# Reshaping a nanobody against a SigE family sigma factor

A helix glutamate marked the binding site on this Actinomycetes SigE family RNA polymerase sigma factor, taking hydrogen bonds from two loops of the starting nanobody. All structures and outcomes here were computed predictions, not laboratory findings.

Target: MTPSEEESFTQFVRNHADGLLRLARLLVPDAAEAEDLLQTALLRLARHWSRRLDSPEGYARTVLVNLVRDRGRRSHLVPVPVPVPAVADWGPSGADHAEAIAARAQLDQILAVLPPRQRVTVVLRVIYDLSESETAAVMRCSTGTVKSNLARGLKRVSATLTSTNTSVEELAR

Starting nanobody: QVQLQESGGGLVQAGGSLRLSCAVSGITVSDATAYWYRQAPGKQRELVAIISRLFGADYADSAKGRFTISRDNTKNTVYLQMDNLKPEDTAVYYCNAYRRRGEYWGQGTQVTVSS

Computed backbone of the complex, before any changes:
Amino acid sequence: MTPSEEESFTQFVRNHADGLLRLARLLVPDAAEAEDLLQTALLRLARHWSRRLDSPEGYARTVLVNLVRDRGRRSHLVPVPVPVPAVADWGPSGADHAEAIAARAQLDQILAVLPPRQRVTVVLRVIYDLSESETAAVMRCSTGTVKSNLARGLKRVSATLTSTNTSVEELAR
Amino acid sequence: QVQLQESGGGLVQAGGSLRLSCAVSGITVSDATAYWYRQAPGKQRELVAIISRLFGADYADSAKGRFTISRDNTKNTVYLQMDNLKPEDTAVYYCNAYRRRGEYWGQGTQVTVSS
Repeated sequence: MTPSEEESFTQFVRNHADGLLRLARLLVPDAAEAEDLLQTALLRLARHWSRRLDSPEGYARTVLVNLVRDRGRRSHLVPVPVPVPAVADWGPSGADHAEAIAARAQLDQILAVLPPRQRVTVVLRVIYDLSESETAAVMRCSTGTVKSNLARGLKRVSATLTSTNTSVEELAR
Repeated sequence: QVQLQESGGGLVQAGGSLRLSCAVSGITVSDATAYWYRQAPGKQRELVAIISRLFGADYADSAKGRFTISRDNTKNTVYLQMDNLKPEDTAVYYCNAYRRRGEYWGQGTQVTVSS
């Protein structure tokens, strides 16, 4: 990679890392794991930077989705998350951010109950508003698989949300 | 009201090139995912290319290496550049867009590739 290419890559990372991290944090429950996924995606993007990608951001998002999609074969027995009350005291930054932290913790708990393929499907279809056919293209599966993963994912999420009258879109804000 | 208007179809010899245009009004093309589909006589409509709002371009196997989907946000227009055309590419080509659970279709433009 030339010095000019390194500068343009660095500027890309500065401009896009926050949005890519947000996607990664939706795809996996653990924040350190989400940062590791982002690092992997950025390293792969850097290796391809000189190829003049049509959509560098789209490439990075694709890598993030692929990494989580492929984990589903090994991760279908994901442990139950630590109860939220055990971490209730970890918000030292004041009341202004307490609502956002609580809403994010609730979204993380809801998504954590989903197997990886169902979770990715819910995130893409509901939070990012992809069509069924676009989701199938990104996931490299049939539209029938997208339909079934979404239906199963929403059934489990719906059971959790019934008592709060809250939607996944509202929590993901 | 959302409208999609294709243009640029026609008759071309095998090995030739065409560029299809899809002028979009009523939505901002950068906020949507756009698609090119085609339908040959007696066949089902098939996806040719996609330009995702979030994931970039992707292509059917039959189009890879020959077709390029793109958009021009200042003209609010989606393009399909078709190179090295073959008689089996003969079809009506449709522009399609998806935004916020809305799906919109153009009327189609005929592409005919002679041998």

Numbering runs sequentially along each chain, without an antibody scheme. Each round altered the best nanobody so far, called the parent sequence.

## Round 1: L54F

The nanobody's Leu54, in CDR2, lay against target Arg61 and Tyr128, its backbone hydrogen-bonding to Arg61. With L54F, the complex was predicted to form far less readily. No reliable pose emerged, so contacts could not explain the loss.

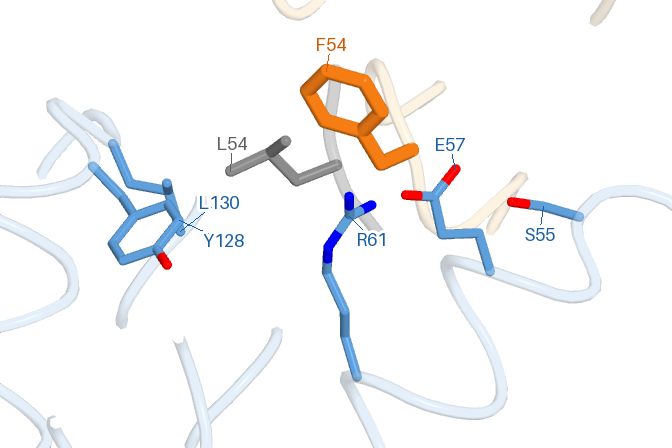
L54F overlaid on the parent's pose near target Arg61 and Tyr128, with the old side chain gray, the new one orange and target residues blue. These views use one predicted model apiece and draw its polar contacts as dashes; the text follows the consensus of the predictions, so the two can differ.

## Round 2: D58F

Asp58, in CDR2, only grazed target Arg140. Predicted affinity rose sharply with D58F, which was carried forward. The ring rested on target Ala137 and Val138, probably covering a nonpolar patch that suited aspartate poorly.

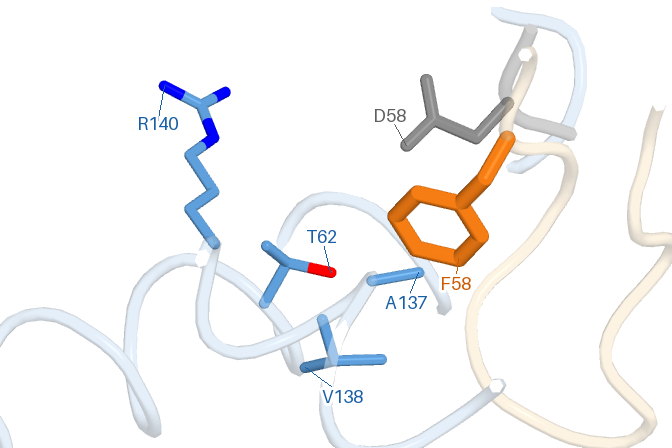
D58F beside target Ala137, Val138 and Arg140.

## Round 3: L54H+F55G+F58N

All three swaps fell in CDR2. Leu54 touched target Arg61 and Tyr128, Phe58 covered Ala137, and Phe55 nestled among target Arg61, Thr62, Val65, Leu124, Leu130 and Val138. Modeling suggested that the binder lost much of its affinity. Its placement became uncertain, perhaps because so much hydrophobic surface vanished at once.

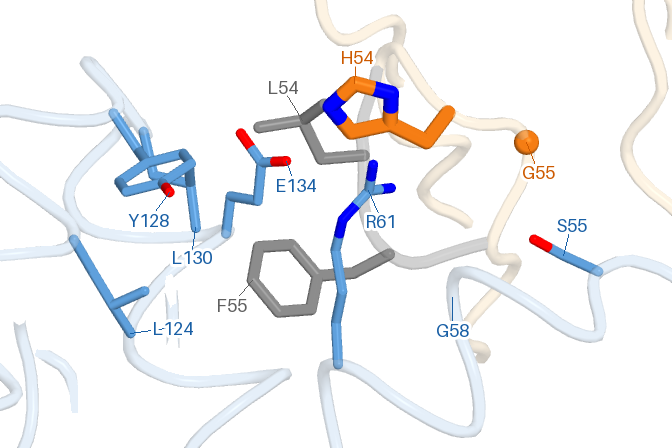
L54H and F55G overlaid on the parent's pose near target Arg61, Leu124 and Leu130.

## Round 4: R53F+F55L+R101N

In CDR2, Arg53 hydrogen-bonded to the backbone of target Tyr128 and Phe55 filled its pocket, while CDR3's Arg101 brushed target Asp129. This variant was a far weaker predicted hit, without a dependable pose. Losing a hydrogen-bond donor or shrinking the pocket residue could each have contributed.

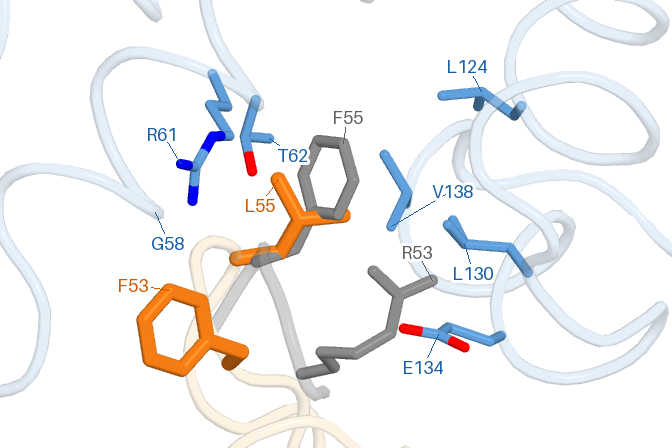
R53F and F55L overlaid on the parent's pose near target Arg61, Leu130 and Val138.

## Round 5: Y35H

Tyr35, at the end of CDR1, hydrogen-bonded to target Ser131. The computed effect of Y35H was favorable for binding, and it joined the parent sequence. Histidine kept that bond. The nanobody's Tyr37 and Ile50 now reached target Ser133, and its Tyr98 bonded to target Arg125, suggesting that the smaller ring let neighbors settle closer.

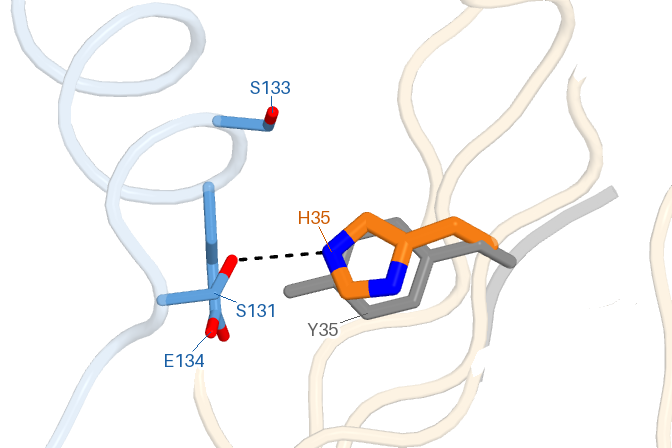
Y35H beside target Ser131, Ser133 and Glu134.

## Round 6: F58G

Phe58 covered target Ala137 and Val138. According to the model, F58G likely diminished binding greatly. Glycine made no lasting contact, and the nanobody's Ile50 lost target Ser133. This supported the idea that the ring's own packing, beyond removal of the aspartate, had helped earlier.

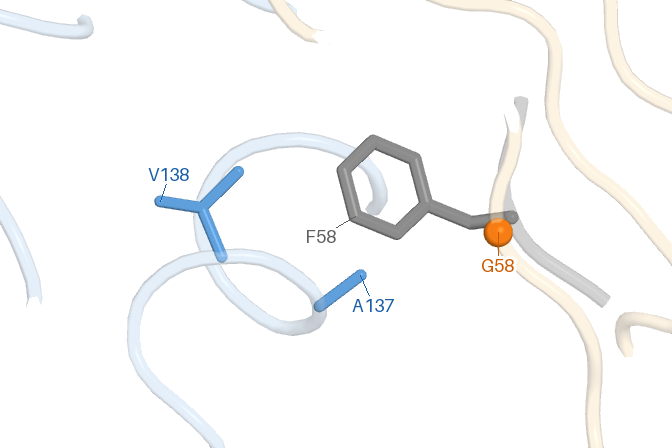
F58G beside target Ala137 and Val138.

## Round 7: T33S

Thr33, in CDR1, both hydrogen-bonded to and leaned on target Glu134. With T33S, the complex was expected to form about as readily, and the parent sequence stood. Serine kept the bond without the packing, while the nanobody's Tyr98 lost a bond to target Asp129. Threonine's methyl group appeared dispensable.

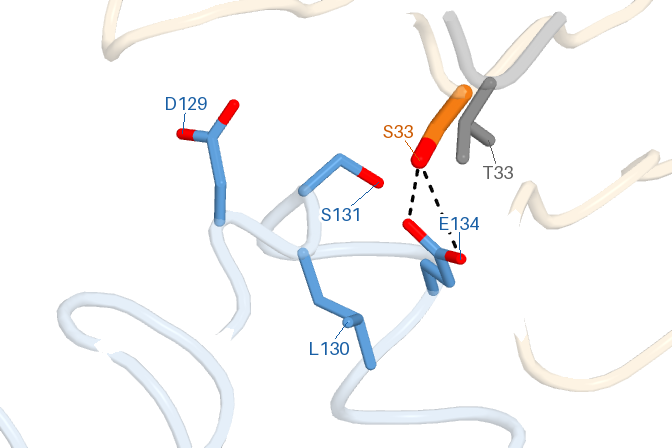
T33S beside target Ser131 and Glu134.

## Round 8: L54Y+Y98K+R99K

Leu54 touched target Arg61 and Tyr128. In CDR3, Tyr98 bonded to target Arg125 and Asp129 and lay across Asp129, Leu130 and Ser131, whereas Arg99 only skimmed Asp129. Modeled affinity fell steeply. Tyr54 preserved leucine's contacts and Lys99 remained peripheral, but Lys98 touched only Ser131. The lost ring at 98 was a plausible cause, though not an isolated one.

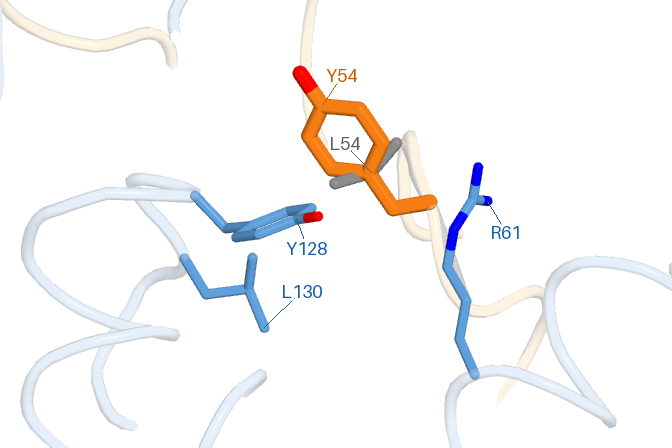
L54Y beside target Arg61, Tyr128 and Leu130.

## Round 9: S52D+G56K+R101S

In CDR2, Ser52 hydrogen-bonded to target Glu134 and Gly56 grazed target Ser55. Arg101 now bonded to target Val126 and Asp129. Modeling pointed to a large loss of affinity and gave no trustworthy pose. Aspartate beside Glu134 may have caused repulsion, although the other swaps could share the blame.

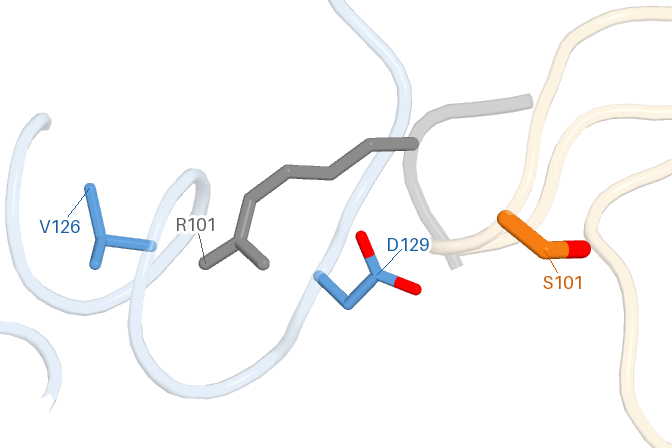
R101S overlaid on the parent's pose near target Val126 and Asp129.

## Round 10: L54K+Y98K+R100Y

Leu54 rested on target Arg61, Tyr98 bonded to target Arg125, and the backbone of CDR3's Arg100 bonded to target Asp129. The variant was a much weaker hit in the predictions, with no settled pose. Both lysines potentially faced target arginines, an unfavorable pairing, but their effects could not be separated.

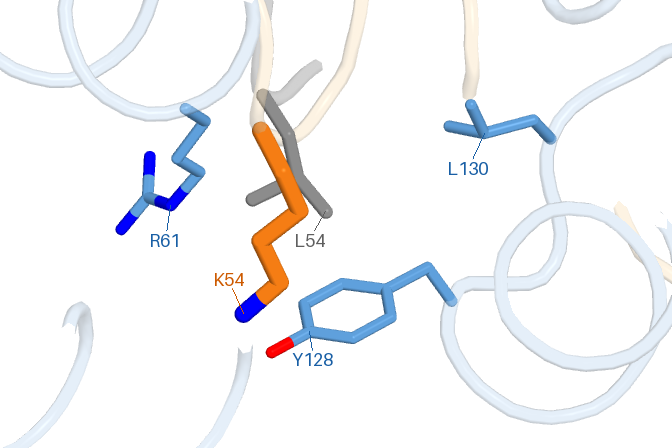
L54K beside target Arg61, Tyr128 and Leu130.

## Round 11: T33S+G56P+A57T

Thr33 bonded to target Glu134, Gly56 skimmed target Ser55, and CDR2's Ala57 had no stable partner. The predicted effect on binding was favorable, and all three swaps were kept. Ser33 held its bond, Pro56 met target Gly58, and Thr57 stayed free. The nanobody's Arg53 gained a bond to the backbone of target Asp129, though Phe58 lost target Val138. Since T33S alone had been neutral, the gain probably came from CDR2, perhaps through proline stiffening the loop.

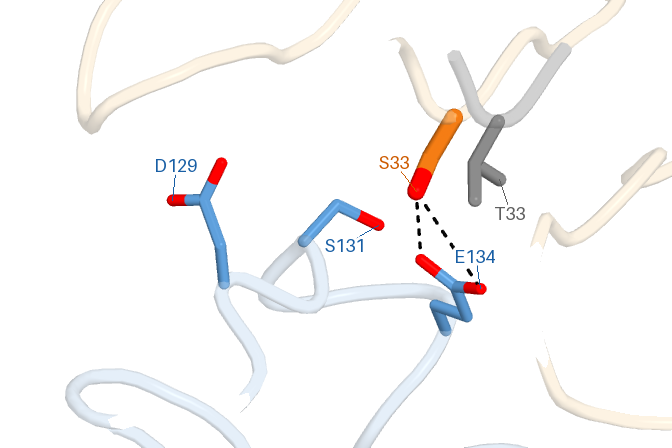
T33S beside target Asp129, Ser131 and Glu134.

## Round 12: S52H

Ser52 sat against target Glu134 and hydrogen-bonded to it. The model indicated that S52H likely weakened binding severely. Histidine touched target Leu130 and Glu134 without that bond, and the nanobody's Arg53 lost both its bonds to the target backbone. The bulkier side chain seemingly pushed CDR2 out of place.

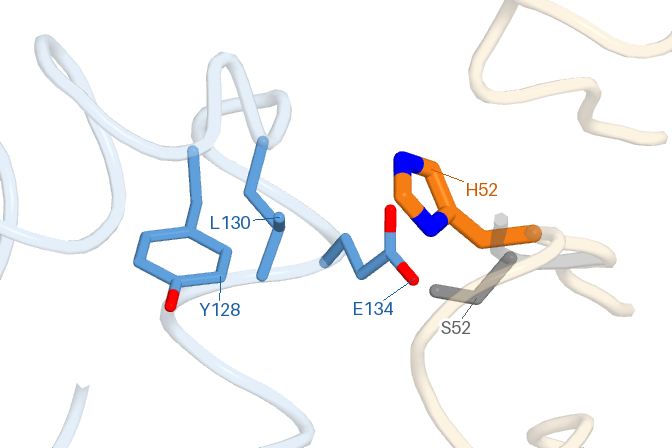
S52H beside target Tyr128, Leu130 and Glu134.

## Round 13: Y98R

Tyr98 bonded to target Arg125 and spanned the target's Asp129 to Ser131 loop. With Y98R, the complex was predicted to form less readily. Arginine made a salt bridge to Asp129 but came close to the like-charged Arg125 and gave up Leu130. Repulsion and lost packing apparently outweighed the new ion pair.

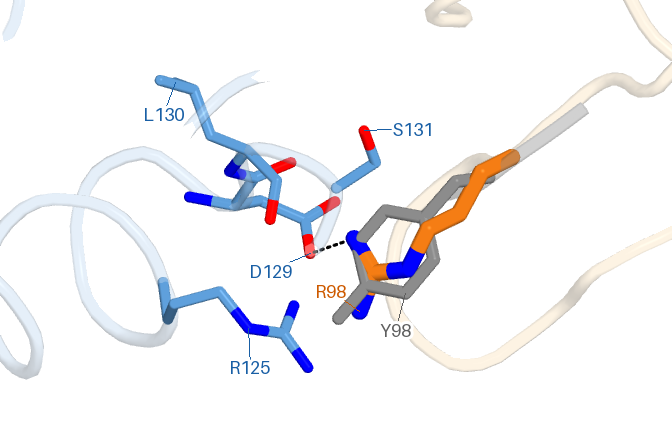
Y98R beside target Arg125, Asp129, Leu130 and Ser131.

## Round 14: P56K

Pro56 rested on target Gly58. Computed affinity was lowered by P56K. Lysine touched target Thr62 and bonded to it through its own backbone, but the nanobody's Arg53 lost target Asp129. That bond had appeared alongside proline, consistent with proline shaping the loop.

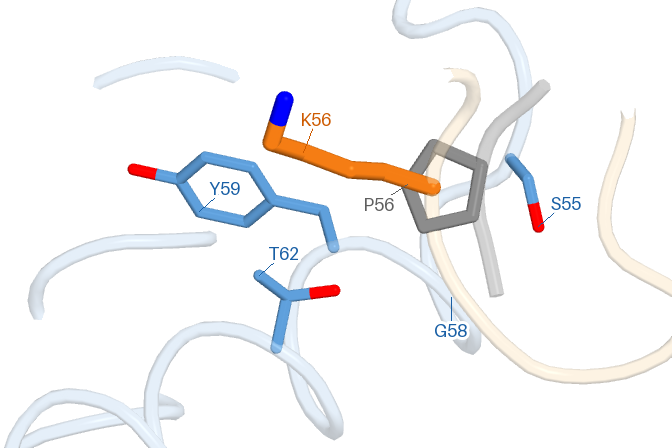
P56K beside target Gly58 and Thr62.

## Round 15: S33G+I50Y+F55G

Ser33 bonded to target Glu134, CDR2's Ile50 lay on target Ser133 and Glu134, and Phe55 occupied its pocket. Modeling suggested a large loss of affinity. The nanobody adopted a different pose, with Tyr50 on target Leu21 and Arg25, Gly33 grazing target Glu35, and Gly55 without a partner. Together, the swaps seemed to dismantle its hold on the original site.

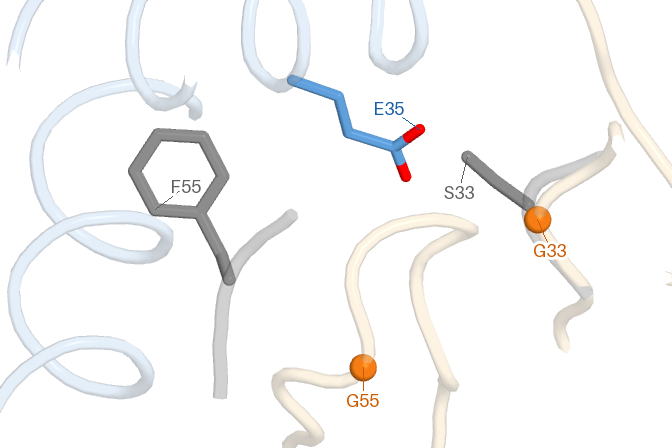
S33G and F55G near target Glu35, with the parent overlaid on the new pose.

## What the predictions favored

The best design came from round 11 and carried T33S+Y35H+G56P+A57T+D58F. It was predicted to bind far better than the starting nanobody, with a confidently modeled interface.

Final nanobody: QVQLQESGGGLVQAGGSLRLSCAVSGITVSDASAHWYRQAPGKQRELVAIISRLFPTFYADSAKGRFTISRDNTKNTVYLQMDNLKPEDTAVYYCNAYRRRGEYWGQGTQVTVSS

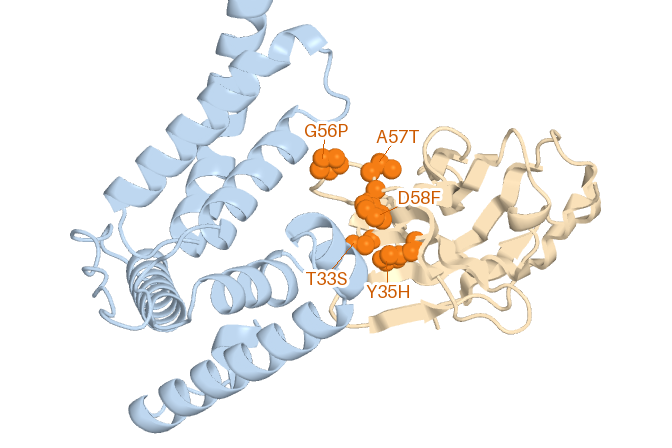
The final complex, with the target pale blue, the nanobody pale orange and changed side chains as orange spheres.

The predictions favored a hydrophobic CDR2, with Leu54 against target Arg61 and Tyr128, Phe55 in the pocket beside target Leu124 and Leu130, Pro56 on target Gly58, and Phe58 over target Ala137. Phe55 was never swapped alone, so its importance remained an inference.

Around this core, they favored small hydroxyl side chains at nanobody positions 33 and 52 for target Glu134, histidine at 35 for target Ser131, and Arg53 reaching the target backbone. In CDR3, tyrosine at 98 suited the target by offering both packing and a neutral partner for Arg125.

The changes to avoid, by these predictions, were bulk at 52, phenylalanine at 54, lysine at 56, loss of the ring at 58, and positive charge at 98.